A binder for this site has to cover a patch of hydrophobic side chains, lying between a helix and a set of strands, while also accommodating the charged and polar groups around it. The target is a DUF6894 domain-containing protein from the Rhizobium/Agrobacterium group, and the binder is a 74-residue minibinder that meets it with two helices. All structures and binding outcomes here are computed predictions, with no experiment behind them.

Target sequence: MTRYFFHISQSGQTVLDHEGDEFASLDDARTNAVKAVRELVAAKIKSGLIILNEHMEVRDEADALRLIISFHEVIEGQLKR

Starting binder: NEEEEEALLAEYEAQIGGMEQEIAEAEAEIAAVEASSSSPSSARHRRRLRFLRRVLRLFRMMLQMLKEKRRRLQ

The predicted pose of the binder on its target:
């Protein structure tokens, strides 16, 4: 189990996730991070809000950037047919 | 310019209000799941609550970011 932190950023502003979550692998963390972004986007859409070009930075305990998940790209992935 | 800043401020206000509503709904859902489970110690029940609490944590972080952006425009 490794702890990963799901920070949220938009236009140079970042809010740090100080709690983090433990996952068995980076792939497990990625799956859960994408799922969390989907929930955030869904909540904004349900409320009639626009997506403000937000992204999630997934970092490990050494503060190494492991993943970047764009809210916009998550939406685009749902539109591929 | 000033008109663009006013439009951004209005957008941040809308985002803040919407996120506050979503946070309240997430809090209510967590409470409902905690109250309605016939198997509170089950792995499925624990995974569901862990997921909902993670989402709520991230909603609160989004709200914090939006409030900071509003403050910097003021």
């Amino acid at each position: 189990m490794t702890r990963y932190f799901f920070h949220i950023s938009q236009s140079g502003q970042t809010v740090l996730d100080h709690e983090g979550d433990e996952f068995a692998s980076l792939d497990d963390a990625r799956t859960n991070a994408v799922k969390a972004v989907r929930e955030l986007v869904a909540a904004k859409i349900k409320s009639g809000l626009i997506i403000l070009n937000e992204h999630m930075e997934v970092r490990d305990e050494a503060d190494a950037l492991r993943l970047i998940i764009s809210f916009h790209e998550v939406i685009e992935g749902q539109l591929k047919r | 310019n000033e008109e663009e800043e006013e439009a951004l401020l209005a957008e941040y206000e809308a985002q803040i209000g919407g996120m506050e509503q979503e946070i309240a709904e997430a809090e209510a859902e967590i409470a409902a799941v905690e109250a309605s489970s016939s198997s509170p110690s089950s792995a499925r029940h624990r995974r569901r609550l862990r997921f909902l609490r993670r989402v709520l944590r991230l909603f609160r972080m989004m709200l914090q970011m939006l409030k900071e952006k509003r403050r910097r425009l003021q």

Each step mutates the baseline, the best design so far, and is compared with it.

## Step 1: positions 25 and 58

The binder takes phenylalanine in place of Glu25, which pairs with target Lys46, and tyrosine in place of Leu58, which rests against target Phe6, Ile8, Leu40 and Met56. Predicted affinity decreases. Phe25 only grazes the lysine, while Tyr58 leaves Ile8 and hydrogen-bonds to target Asn32. Either the lost salt bridge or the bulkier, more polar ring could be responsible.

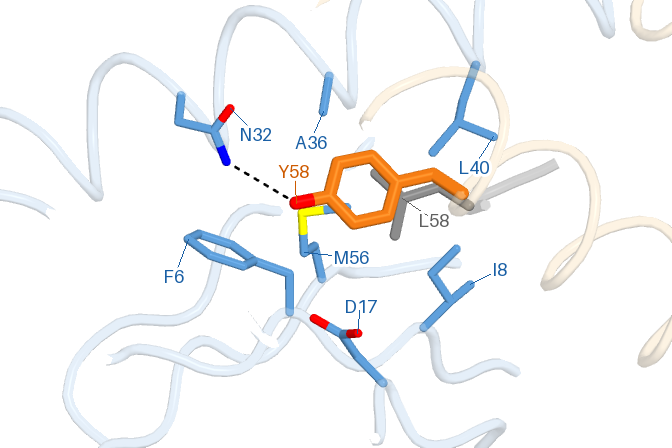
Tyrosine (orange) in place of Leu58 (gray), with target residues including Phe6, Asn32 and Leu40 in blue. Throughout, dashed lines are the polar contacts of just the one model drawn; a bond that most other predictions lack is treated as absent in the text.

## Step 2: positions 18 and 65

This step puts tryptophan in place of Gly18, which skims target Ser47 and Leu49, and histidine in place of Met65, which covers target Ile8, Ser9, Gln10 and Val15. The pair is expected to reduce affinity. Trp18 leans on Ser47, and His65 keeps only Val15 and a hydrogen bond to Gln10. Binder Gln15 also loses its hydrogen bonds, suggesting a poorer fit along both helices.

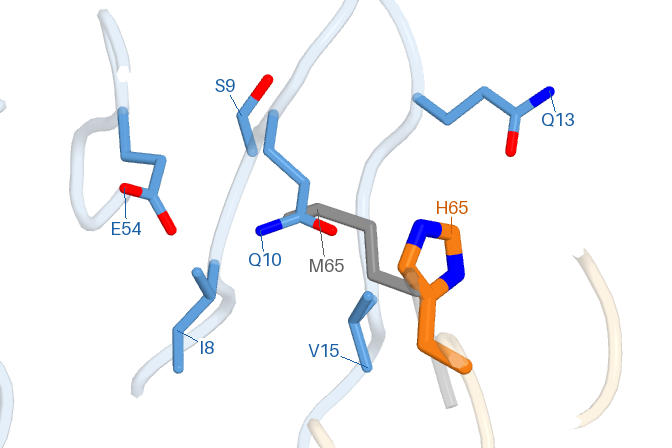
Histidine in place of Met65, near target Ile8, Gln10 and Val15.

## Step 3: positions 15 and 51

Arginine goes in place of Gln15, which hydrogen-bonds to target Lys44 and the Ile50 backbone, and methionine in place of Phe51, which lies against target Lys35 and Glu39. Predicted affinity decreases. Arg15 still touches target Leu49 and Leu52 but makes neither bond, and Met51 trades Glu39 for target Ala36. The missing bonds are a plausible cause, though either mutation may contribute.

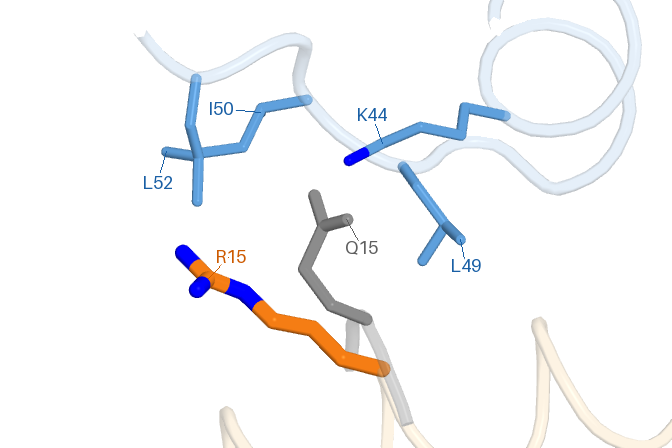
Arginine in place of Gln15, beside target Lys44, Leu49, Ile50 and Leu52.

## Step 4: position 61

The mutation is glutamine in place of Met61, which contacts target His7, Ile8, Val15 and Asp17. Predicted affinity increases, and Gln61 joins the baseline. Its amide hydrogen-bonds to the backbone of target Phe6 and Val15. Elsewhere, binder Met19 reaches target Leu40, and binder Phe51 and Val55 reach target Ala36. The gain may come from the new bonds, the altered packing, or both.

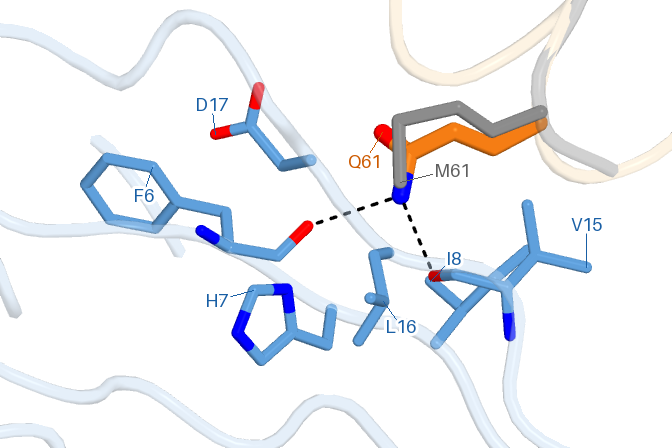
Glutamine in place of Met61, among target Phe6, Ile8, Val15 and Asp17.

## Step 5: positions 61 and 69

Next come glutamate in place of the backbone-bonding Gln61 and asparagine in place of Lys69, which hydrogen-bonds to target Gln10 and Gln13. Together they are expected to reduce affinity. Glu61 touches only target Val15, and Asn69 holds only Gln13. Glutamate cannot donate a hydrogen bond and may be repelled by target Asp17, although its effect is not isolated here.

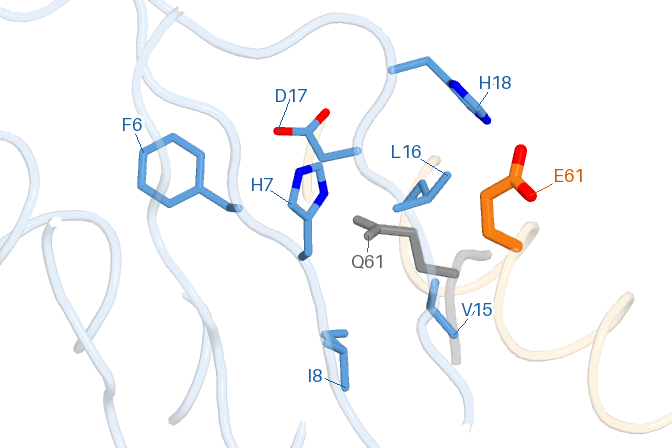
Glutamate in place of Gln61, with target Phe6, Val15 and Asp17.

## Step 6: position 65

Isoleucine goes in place of Met65, which now spans target Ile8, Ser9, Gln10, Gln13 and Val15. The result is a decrease in predicted affinity. Ile65 misses Ser9 and Gln13, and binder Gln15 loses its hydrogen bonds. A short, branched side chain probably follows this surface less well than flexible methionine.

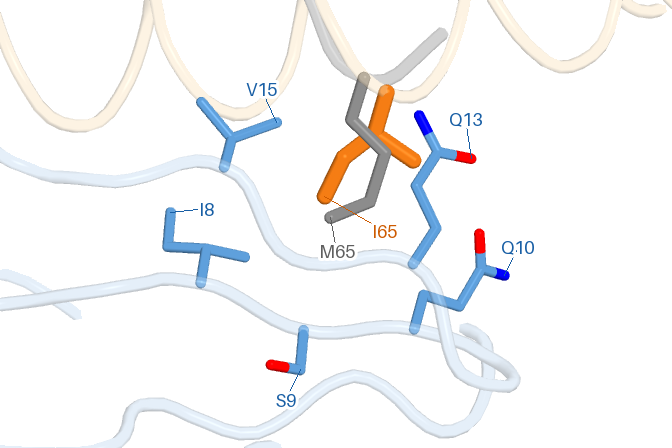
Isoleucine in place of Met65, near target Ile8, Ser9, Gln13 and Val15.

## Step 7: positions 9 and 61

The binder receives isoleucine in place of Leu9, which has no lasting target contact, and methionine in place of Gln61, the partner of the target's Phe6 and Val15 backbone. Predicted affinity decreases. Ile9 stays out of the interface, while the hydrogen bonds and packing gained in step 4 disappear. The reversion at position 61 is therefore the likelier cause.

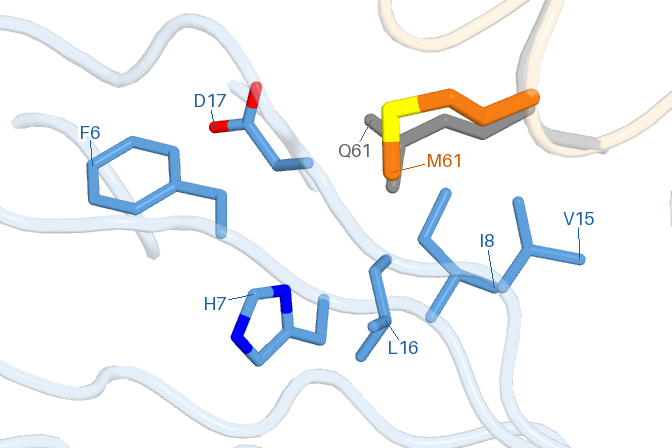
Methionine in place of Gln61, beside target Phe6, Ile8 and Val15.

## Step 8: positions 22 and 62

This step puts proline in place of Glu22, which contacts target Ala43, Lys46 and Ser47, and glutamate in place of Met62, which sits among target Ile8, Leu40, Lys44, Glu54 and Phe71. The combination is expected to enhance affinity, and both mutations enter the baseline. Pro22 keeps only Ala43. Glu62 stays against Leu40 and forms a salt bridge with Lys44, which binder Met19 now also touches. That pairing may outweigh the nearby negative charge of Glu54 and the salt bridges lost elsewhere, but neither mutation can be credited alone.

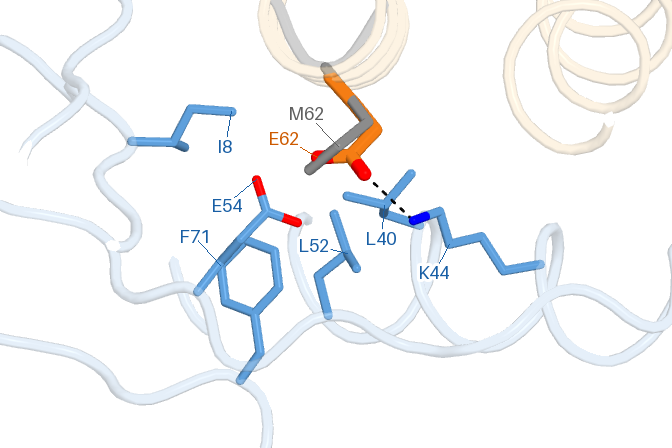
Glutamate in place of Met62, among target Leu40, Lys44 and Glu54.

## Step 9: positions 51 and 54

Tyrosine goes in place of both Phe51, which lies along target Lys35, Ala36 and Glu39, and Arg54, which touches target Phe6 and Asp21 and hydrogen-bonds to Asn32. Predicted affinity decreases. Tyr51 retains only Lys35, and Tyr54 meets Phe6, Asn32 and Ala36 without the hydrogen bond. Reduced packing at 51 or the loss of positive charge near Asp21 could explain this.

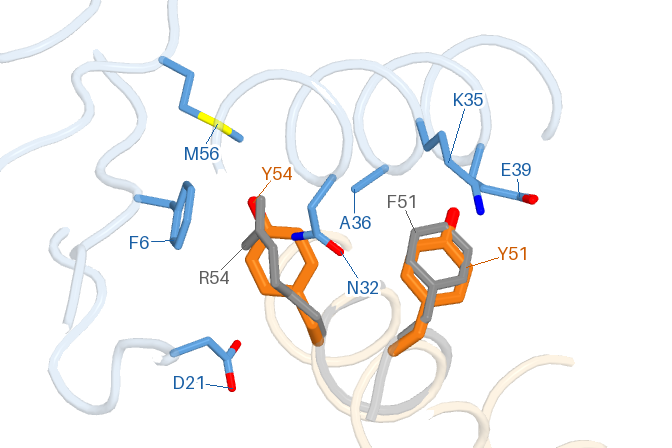
Tyrosines in place of Phe51 and Arg54, with target Phe6, Asp21, Asn32 and Lys35.

## Step 10: position 69

The mutation is leucine in place of Lys69, which hydrogen-bonds to target Gln10 and Gln13 and touches Leu52. Predicted affinity is about the same, so lysine stays. Leu69 rests on Gln10, and binder Met65 and Glu68 pick up contacts nearby. These may compensate, or the lysine's bonds may be worth little.

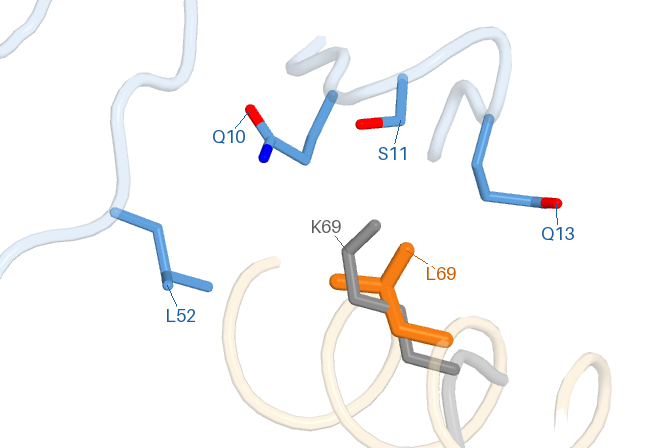
Leucine in place of Lys69, near target Gln10, Gln13 and Leu52.

## Step 11: positions 57 and 62

The binder takes tyrosine in place of Arg57, which forms salt bridges with target Asp17, Glu19 and Asp21, and lysine in place of Glu62, the partner of target Lys44. Predicted affinity decreases sharply. The binder can no longer be placed reliably, so its new contacts are unknown. Removing a positive charge from the acidic cluster and adding one beside Lys44 could each spoil the electrostatic match.

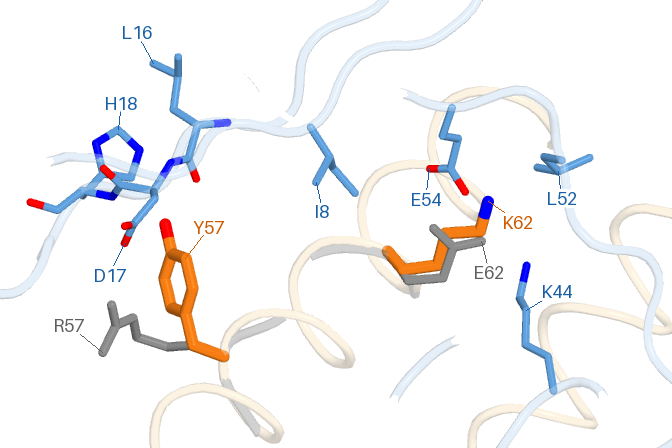
Tyrosine in place of Arg57 and lysine in place of Glu62, overlaid on the earlier pose with target Asp17, Lys44 and Glu54.

## Step 12: position 64

Phenylalanine goes in place of Gln64, which touches target Val15. Expected affinity hardly moves, and the baseline stands. The ring finds only the same valine, suggesting that this peripheral position offers little extra surface to bury.

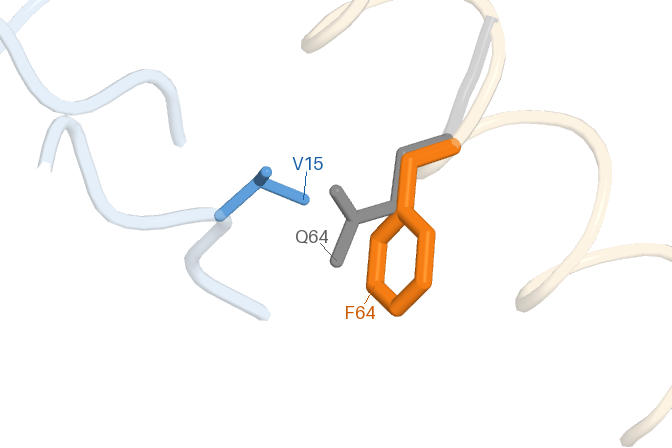
Phenylalanine in place of Gln64, beside target Val15.

## Step 13: positions 18 and 19

This step puts glutamine in place of Gly18, just within reach of target Ser47 and Leu49, and isoleucine in place of Met19, which lies against target Leu40 and Lys44. The pair is expected to reduce affinity greatly. The binder shifts: Gln18 makes only glancing contact, Ile19 moves to Leu49, and binder Gln15 loses its hydrogen bonds. Added bulk at 18 or branching at 19 may unseat the first helix.

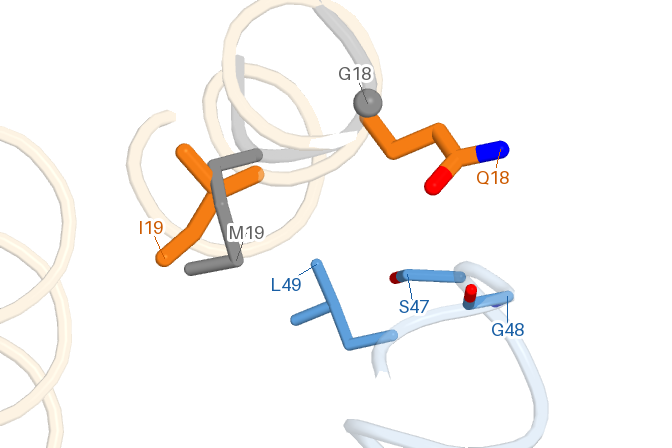
Glutamine in place of Gly18 and isoleucine in place of Met19, near target Ser47, Gly48 and Leu49, with the old binder overlaid on the new pose.

## Step 14: position 61

Leucine goes in place of Gln61, which bonds to the target backbone and touches target Ile8, Val15 and Asp17. Predicted affinity is essentially unchanged, and glutamine is retained. Leu61 contacts Val15 and Asp17 without hydrogen bonds, while binder Arg54 regains its salt bridge to target Asp21. The backbone bonds thus appear replaceable. Unlike methionine, leucine preserves the packing gained elsewhere in step 4, which may matter as much.

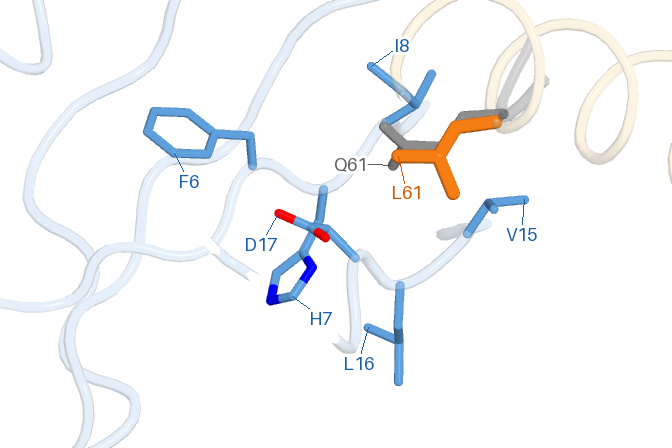
Leucine in place of Gln61, among target Phe6, Ile8, Val15 and Asp17.

## Step 15: positions 18 and 65

The mutations are threonine in place of Gly18, at the fringe of target Ser47 and Leu49, and glutamate in place of Met65, which covers target Ile8, Ser9, Gln13 and Val15. A large decrease in predicted affinity follows. The binder adopts a different pose, with Thr18 brushing Leu49 and Glu65 scarcely reaching target Gln10 and Gln13. A charge probably suits the Ile8 and Val15 surface poorly, though threonine may also interfere.

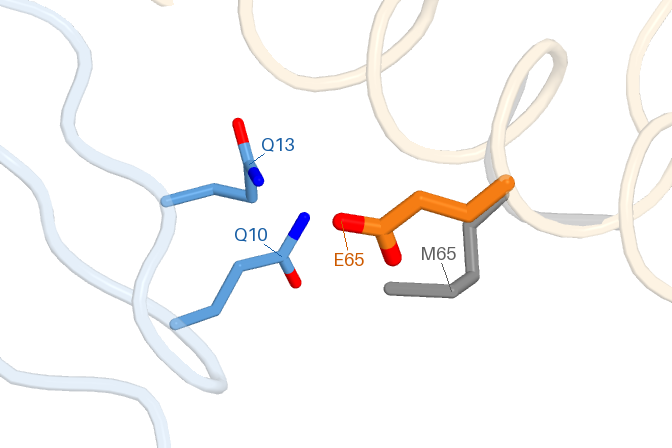
Glutamate in place of Met65, near target Gln10 and Gln13, with the old binder overlaid on the new pose.

## Step 16: positions 15 and 68

The binder receives methionine in place of Gln15, which hydrogen-bonds to target Lys44 and Ile50, and proline in place of Glu68, which grazes target Gln13. This is expected to reduce affinity. Met15 touches only target Leu52, and Pro68 remains marginal. The cost could lie in the lost amide bonds or in proline straining the second helix.

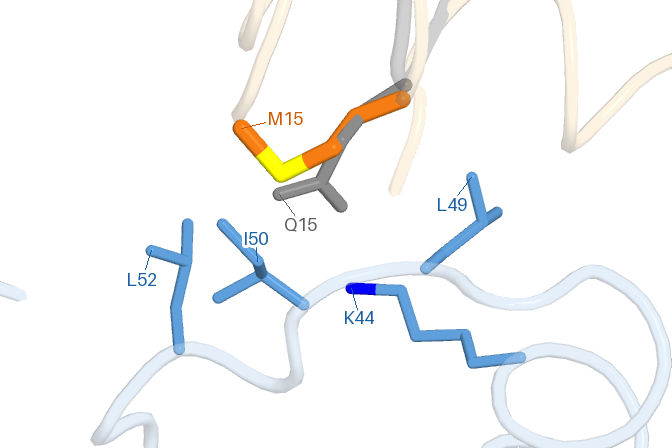
Methionine in place of Gln15, with target Lys44, Ile50 and Leu52.

## Step 17: position 72

Methionine goes in place of Arg72, which leans on target Gln13. Predicted affinity stays roughly level, and the baseline is kept. Met72 makes little contact with Gln13, and binder Lys69 loses its bond to that residue, so these interactions seem to contribute little.

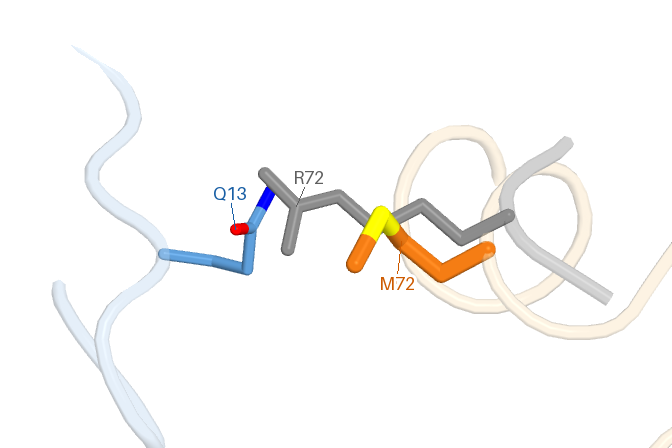
Methionine in place of Arg72, beside target Gln13.

## The resulting design

The best design is the one from step 8, carrying Pro22, Gln61 and Glu62. Its predicted affinity is far higher than that of the starting binder, and its interface is modelled with confidence.

Final binder: NEEEEEALLAEYEAQIGGMEQPIAEAEAEIAAVEASSSSPSSARHRRRLRFLRRVLRLFRQELQMLKEKRRRLQ

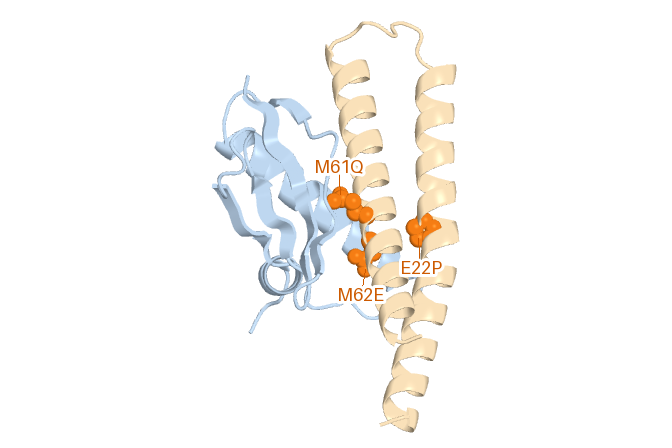
The final complex, with the target pale blue, the binder pale orange and side chains that differ from the start as orange spheres.

The predictions favor a hydrophobic center bordered by matched charges. Binder Leu58, Phe59 and Met19 gather around target Leu40, and a flexible, nonpolar Met65 covers target Ile8 and Val15. Binder Arg57 faces the target's acidic Asp17, Glu19 and Asp21, while Glu62, favored together with Pro22, pairs with target Lys44. An amide at binder position 15 links that lysine and the target's Ile50 backbone. Position 61 prefers glutamine to methionine and accepts leucine, and positions 64, 69 and 72 tolerate the hydrophobic replacements tried without benefit.

The predictions disfavor isoleucine at binder position 65. On the less direct evidence of paired mutations, they also argue against polar residues at 65, glutamate at 61, tyrosine at 51, 54 or 58, enlarging Gly18, removing the Gln15 amide, and disturbing the charges at 57 and 62.